Substitutions in a nanobody against a GreA/GreB domain protein

The target is the transcription elongation factor GreA/GreB C-terminal domain-containing protein from a Chloroflexota bacterium.

Target sequence: MTTIVCDRDTVKVGSRVRVLFSDGEEEYTIVGVEDADAVSRRISMESPLAVALLGHGAGEQVKVRAPGGLRAVTILDIASIY

Starting nanobody, numbered sequentially along the chain: QVQLVETGGGSVQAGDSLTLSCAASERIDNGVVLGWYRQVPGKEREPVAALFTTLDITNYADSVEGRFTISRDNAKNTMYLRMSSLKPEDTAVYYCAAYFLRPRRVVSRYWGQGTQVTVSS

Computed backbone of the complex, before any changes:
């Protein structure tokens, strides 16, 4: 393969995103609402976490509204499923 | 490529204070997250303190909140963990960690070699 797909600059629907919370690293795939599946870590593009991450790049930090309040999260890595 | 070196570990009595230092070979003001972890033999390395530098937010493990403080001195390329009111349960190898944004837009984590802290009752 001689060409790199340039979809890794920012989080999009179809991104697999590794993130850092204060208590550990997590990995999620952002998908359409119909394709969400908590067991496989596929989160809906409309979920609070996905909404906070969409459009941001690696090294950026955002706050996410969660049941326990606002949580800080840092984007570590972005990959495309395709 | 980034080197982190912890110092300041040692043996102390319960109730004592100790400050750990972590010197970095790269500018730590470029770090996106700075942190301290600890490990007891036979257990997983666990987070102790983290500084999310862009948001300027610190977080601590419940077991150390109120007793430990993470800080940094960018001019010295050094981060610190001030530990007060030490307990025997704080006995562990302490590791500093730093997260840097690298070329190709990936954040990489770098570890120090660790420093032993032993707290006697």
């Amino acid at each position: 393969m001689t060409t790199i797909v340039c979809d890794r600059d920012t989080v999009k629907v179809g991104s697999r995103v590794r993130v850092l919370f204060s208590d550990g690293e997590e990995e999620y795939t952002i998908v359409g609402v119909e394709d969400a599946d908590a067991v496989s870590r596929r989160i809906s593009m409309e979920s609070p976490l996905a909404v906070a991450l969409l459009g941001h790049g690696a090294g950026e930090q955002v706050k996410v509204r969660a049941p326990g309040g606002l949580r800080a999260v840092t984007i570590l890595d972005i990959a495309s499923i395709y | 490529q980034v080197q982190l070196v912890e110092t300041g570990g040692g043996s102390v009595q319960a109730g004592d204070s100790l400050t750990l230092s972590c010197a970095a070979s790269e500018r730590i003001d470029n770090g996106v997250v700075l942190g301290w972890y600890r490990q007891v033999p036979g257990k997983e390395r666990e987070p102790v303190a983290a500084l999310f530098t862009t948001l300027d937010i610190t977080n601590y493990a419940d077991s150390v909140e109120g007793r430990f403080t993470i800080s940094r001195d960018n001019a010295k390329n050094t981060m610190y963990l001030r530990m007060s009111s030490l307990k025997p349960e704080d006995t562990a190898v302490y590791y500093c960690a730093a997260y840097f944004l690298r070329p190709r837009r990936v954040v990489s984590r770098y570890w120090g070699q660790g420093t032993q802290v032993t707290v006697s009752s």

Every structure and outcome here comes from computational prediction of the interface, not from measurement.

The first candidate is R104W, in CDR3. What it does to predicted binding, relative to the starting parent, is reduce it sharply. Binder Arg104 has no lasting contact with the target, yet with tryptophan there the nanobody cannot be placed reliably. The contacts do not explain the loss.

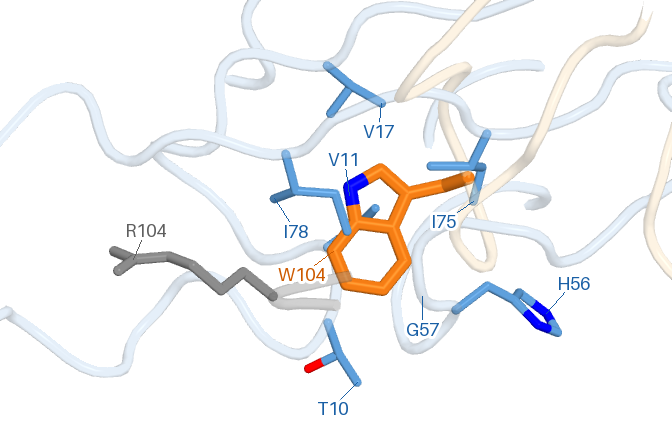
R104W on the parent's pose near target Val11, His56 and Ile78, with the old side chain gray, the new one orange and target residues blue. Here and below, any dashes link polar atoms that lie close in one sampled model; only those that persist from model to model count as bonds in the text.

Next is Y99F, also in CDR3. The way I see it, this is a large predicted loss. Binder Tyr99 rests against target Leu20 and Leu76, and removing its hydroxyl leaves the pose uncertain. Phenylalanine keeps the ring, so that packing offers no clear reason.

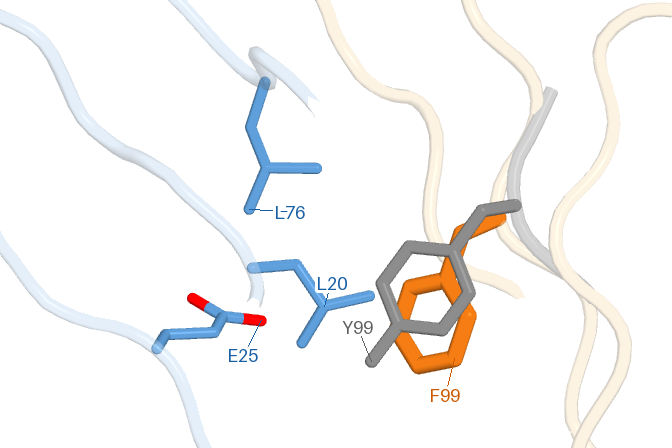
Y99F on the parent's pose, with target Leu20, Glu25 and Leu76.

The R105I substitution in CDR3 seems to hurt predicted binding badly. Binder Arg105 only grazes target Asp9, Gly57, Ala58 and Leu76, and the isoleucine candidate has no convincing placement. Losing a positive charge near Asp9 may matter.

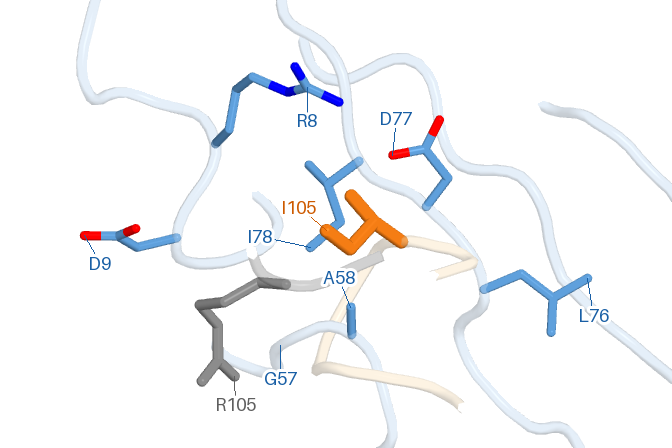
R105I on the parent's pose, with target Asp9, Gly57, Ala58 and Leu76.

Introducing L101K in CDR3 is expected to lower binding greatly. Binder Leu101 lies against target Ala58, whereas lysine yields no dependable complex. A charged group may be a poor match for this small nonpolar contact.

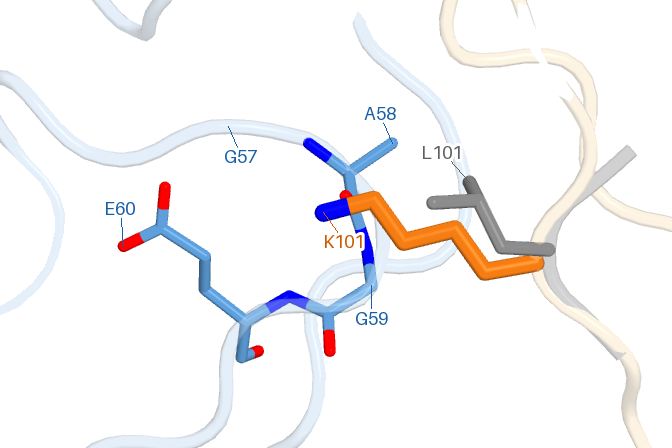
L101K on the parent's pose, with target Gly57, Ala58, Gly59 and Glu60.

What R104N and V106Y together do to modelled binding is reduce it steeply. In the parent's CDR3, Arg104 has no regular partner and Val106 just brushes target Ala58, Leu76 and Asp77. The candidate's pose is unresolved, and neither substitution can be blamed alone.

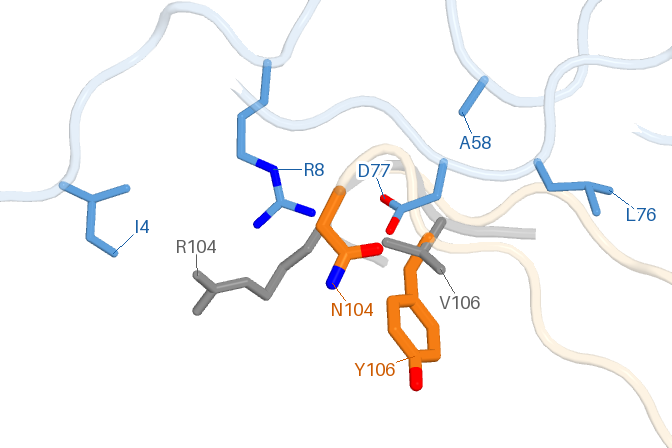
R104N and V106Y on the parent's pose, with target Arg8, Ala58, Leu76 and Asp77.

The next candidate pairs L55Q in CDR2 with R109Y in CDR3. I read it as a large loss for predicted binding. Binder Leu55 covers target Gln61, Val62, Lys63 and Ala72 and makes a backbone hydrogen bond to Gln61, while binder Arg109 forms a salt bridge with target Glu25. No trustworthy pose emerges. Giving up either the hydrophobic cover or the charge pair could be responsible.

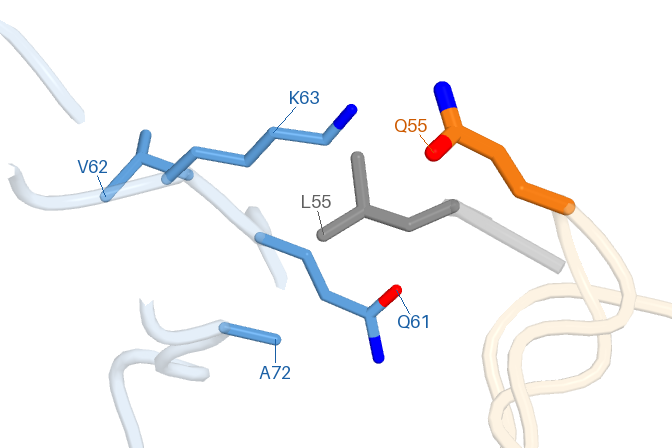
L55Q on the parent's pose, with target Gln61, Val62, Lys63 and Ala72.

Combining F52Y in CDR2 with V107E in CDR3 seems to hurt predicted binding severely. Binder Phe52 sits among target Phe21, Ser22, Gln61, Ala72 and Thr74. Binder Val107 leans on target Leu76, and their backbones share a hydrogen bond. The candidate finds no settled position, perhaps because a hydroxyl or carboxylate is costly to bury, though the two effects cannot be separated.

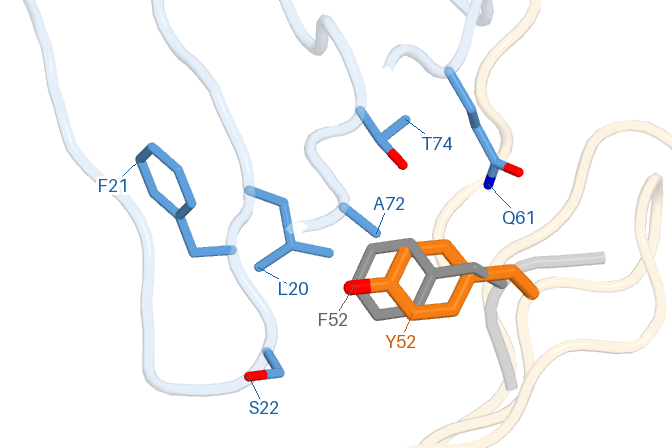
F52Y on the parent's pose, with target Phe21, Ser22, Gln61, Ala72 and Thr74.

Introducing N59R in CDR2 is predicted to raise binding. Binder Asn59 touches target Ser22. Arginine keeps that contact and adds a hydrogen bond to the backbone of target Leu70, probably because its longer side chain reaches an acceptor that asparagine cannot. This candidate becomes the parent.

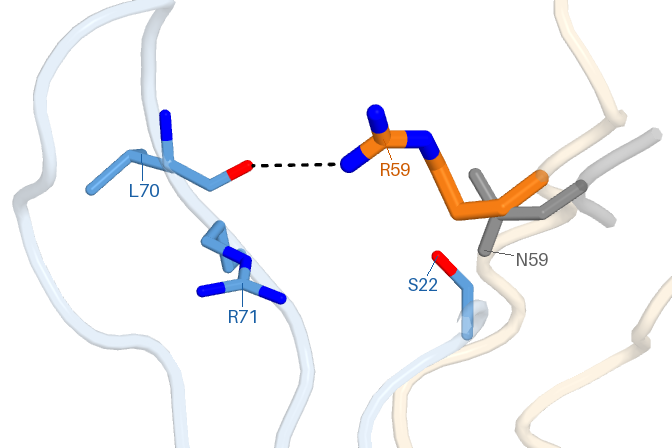
N59R with target Ser22, Leu70 and Arg71.

What V33N in CDR1 does to computed binding, relative to the new parent, is reduce it sharply. Binder Val33 nestles against target Leu20 and Thr74, and with asparagine the placement becomes doubtful. In this parent, the amide may not find the partners it needs to offset leaving water.

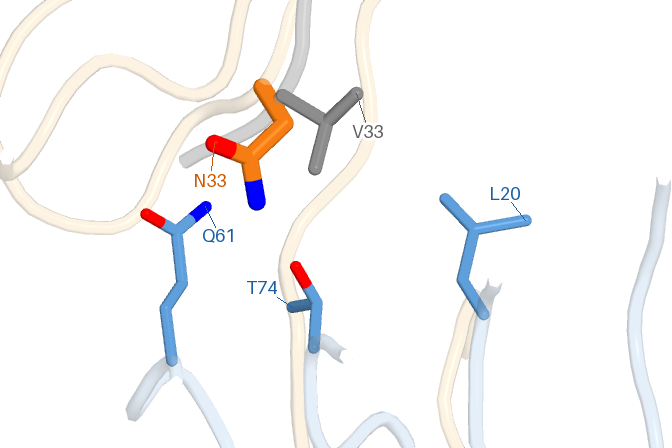
V33N on the parent's pose, with target Leu20, Gln61 and Thr74.

As I see it, I57E in CDR2 is a gain for predicted binding. In the parent, Ile57 lies along target Lys63. Glutamate preserves that packing and adds a salt bridge, so it appears to suit both the lysine's hydrocarbon stem and its charged tip. The parent now carries I57E and N59R.

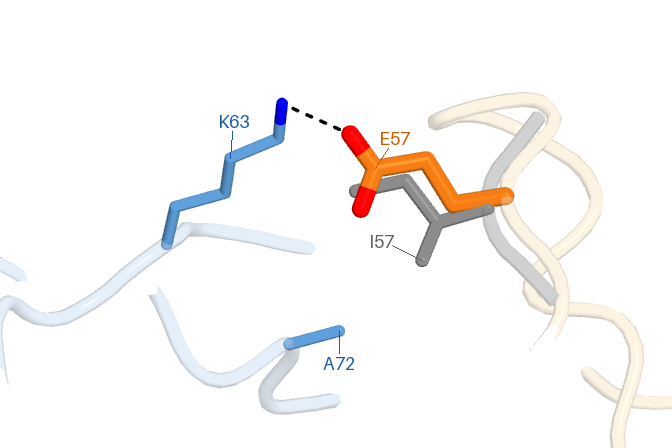
I57E with target Lys63 and Ala72.

Making G31A and V33N together in CDR1 seems to help predicted binding greatly. Binder Val33 offers only packing against target Leu20 and Thr74, whereas Asn33 stays against Leu20 and hydrogen bonds to target Gln61 and Thr74. Binder Val32 also gains contact with target Thr74, and binder Phe52 with target Phe21. Binder position 31 has no steady contact before or after, but alanine is less flexible than glycine and may hold the loop where the amide can pair. Both Ala31 and Glu57 are new since V33N was tried alone, so the reversal cannot be assigned to either. This candidate becomes the parent.

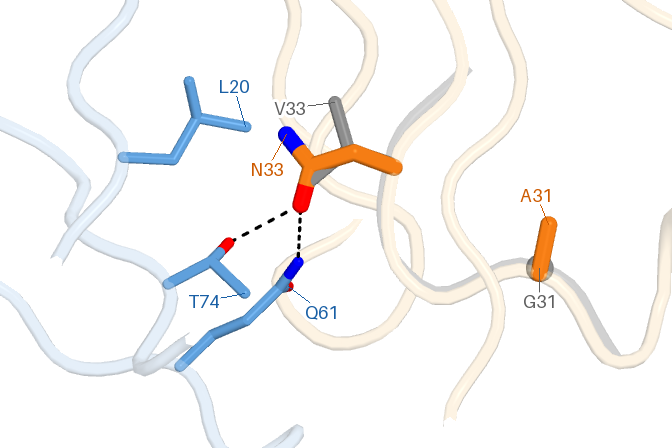
G31A and V33N with target Leu20, Gln61 and Thr74.

Introducing V32A in CDR1 is expected to leave binding about the same. Alanine gives up binder Val32's packing against target Gly59 and Thr74 but retains the backbone hydrogen bond to target Gln61. That suggests the side chain contributes little here. The parent keeps valine.

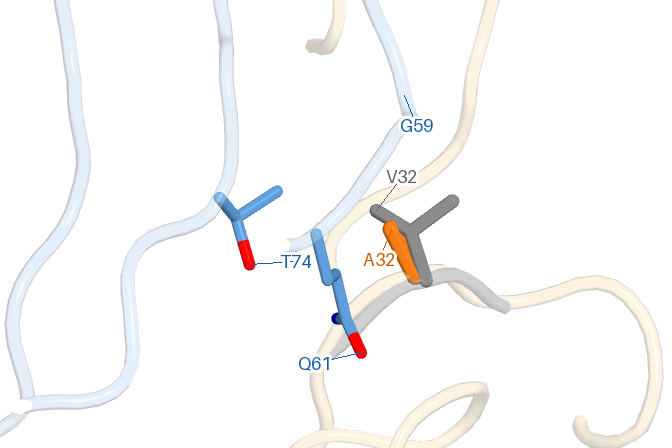
V32A with target Gly59, Gln61 and Thr74.

What N33V in CDR1 and T54D in CDR2 jointly do to predicted binding is reduce it greatly. Binder Val33 touches target Leu20 and Thr74 but lacks the amide's hydrogen bonds, and the contacts of binder Val32 with target Thr74 and binder Phe52 with target Phe21 disappear. Binder Asp54 keeps threonine's packing and backbone hydrogen bond with target Gln61. The contacts point toward position 33, although a penalty from the new negative charge cannot be excluded.

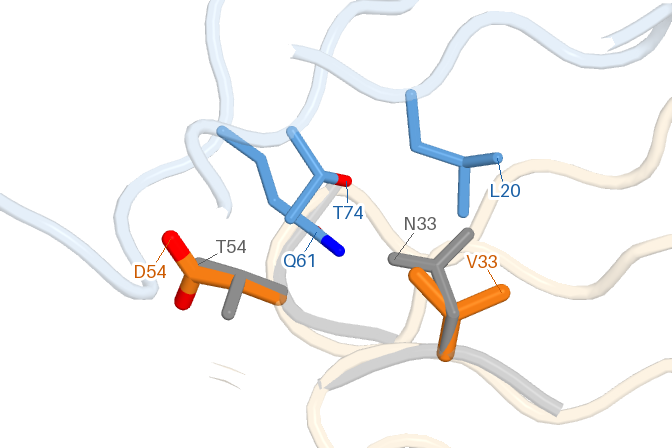
N33V and T54D with target Leu20, Gln61 and Thr74.

To my eye, R59K in CDR2 with V107I in CDR3 is a loss for modelled binding. Binder Lys59 still meets target Ser22 but drops the hydrogen bond to Leu70, and binder Ile107 still meets target Leu76 but drops the backbone pairing. CDR3 seems to shift: Leu101 leaves target Ala58 and Val106 leaves target Asp77, while Tyr99 gains a hydrogen bond to target Glu25 and contact with Leu76. Both substitutions are conservative, and either could account for the loss.

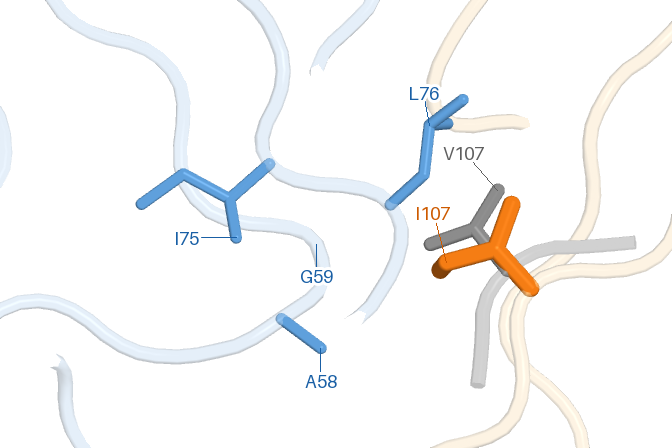
V107I with target Ala58, Gly59, Ile75 and Leu76.

The T54R substitution in CDR2 seems to do essentially nothing to predicted binding. Like threonine, binder Arg54 rests against target Gln61 and makes a backbone hydrogen bond to it, an interaction that plausibly depends little on the side chain. The parent is unchanged.

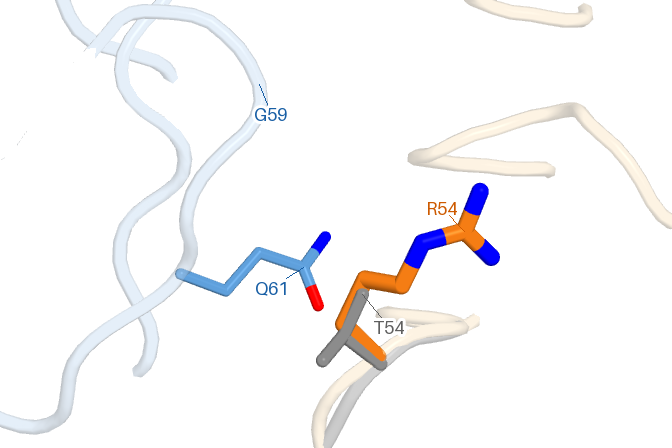
T54R with target Gly59 and Gln61.

Introducing Y99F into the current parent's CDR3 is predicted to leave binding intact. Either ring lies against target Leu20, so the hydroxyl looks dispensable here. The same substitution is very costly in the starting design, and the improved interface may simply tolerate it better. The parent keeps tyrosine.

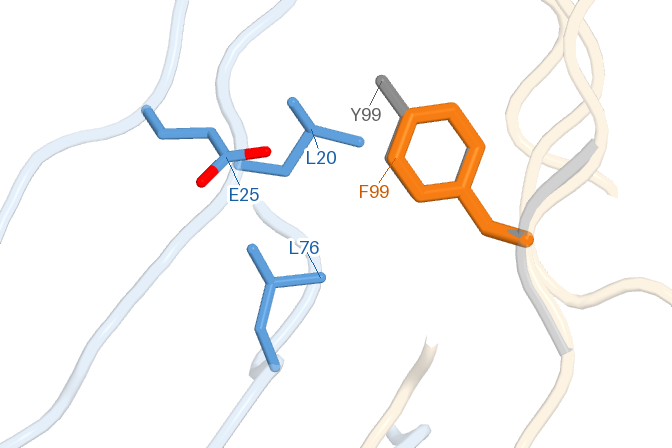
Y99F with target Leu20, Glu25 and Leu76.

The best design overall carries G31A, V33N, I57E and N59R. It is predicted to bind far better than the start, and its interface is modelled with confidence.

Final sequence: QVQLVETGGGSVQAGDSLTLSCAASERIDNAVNLGWYRQVPGKEREPVAALFTTLDETRYADSVEGRFTISRDNAKNTMYLRMSSLKPEDTAVYYCAAYFLRPRRVVSRYWGQGTQVTVSS

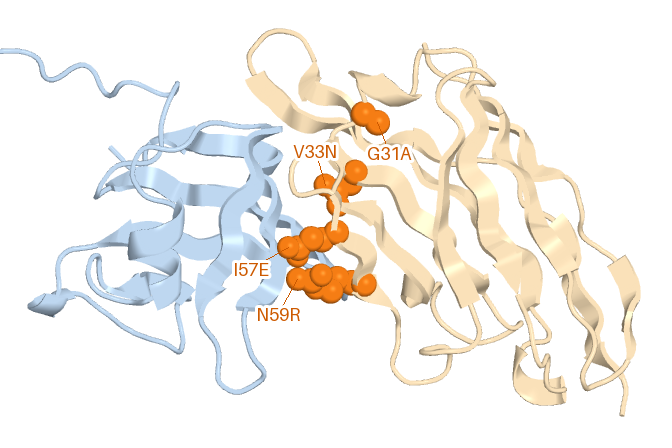
The whole final complex, with the target pale blue, the binder pale orange and the side chains that differ from the start as orange spheres.

For this target, the predictions favor a binder that adds polar partners along the target's strands while preserving its packing. In CDR2, that means glutamate at 57 for target Lys63 and arginine at 59 to reach the backbone of target Leu70. In CDR1, it means asparagine at 33 for target Gln61 and Thr74, a choice favored only in designs that also have Ala31 and Glu57. Binder positions 32 and 54 make backbone hydrogen bonds to Gln61 and tolerate alanine and arginine respectively, while position 99 accepts either tyrosine or phenylalanine in the final setting.

The predictions also favor keeping the binder's hydrophobic Phe52, Leu55, Leu101 and Val107, along with Arg105 and Arg109, which pair with target Asp9 and Glu25 in the final model. The evidence for 52, 55, 107 and 109 comes only from paired substitutions. Changes to avoid, at least in the starting design, include added polarity at those hydrophobic positions, removal of those positive charges, and tryptophan at binder position 104, even though the arginine there makes no steady contact.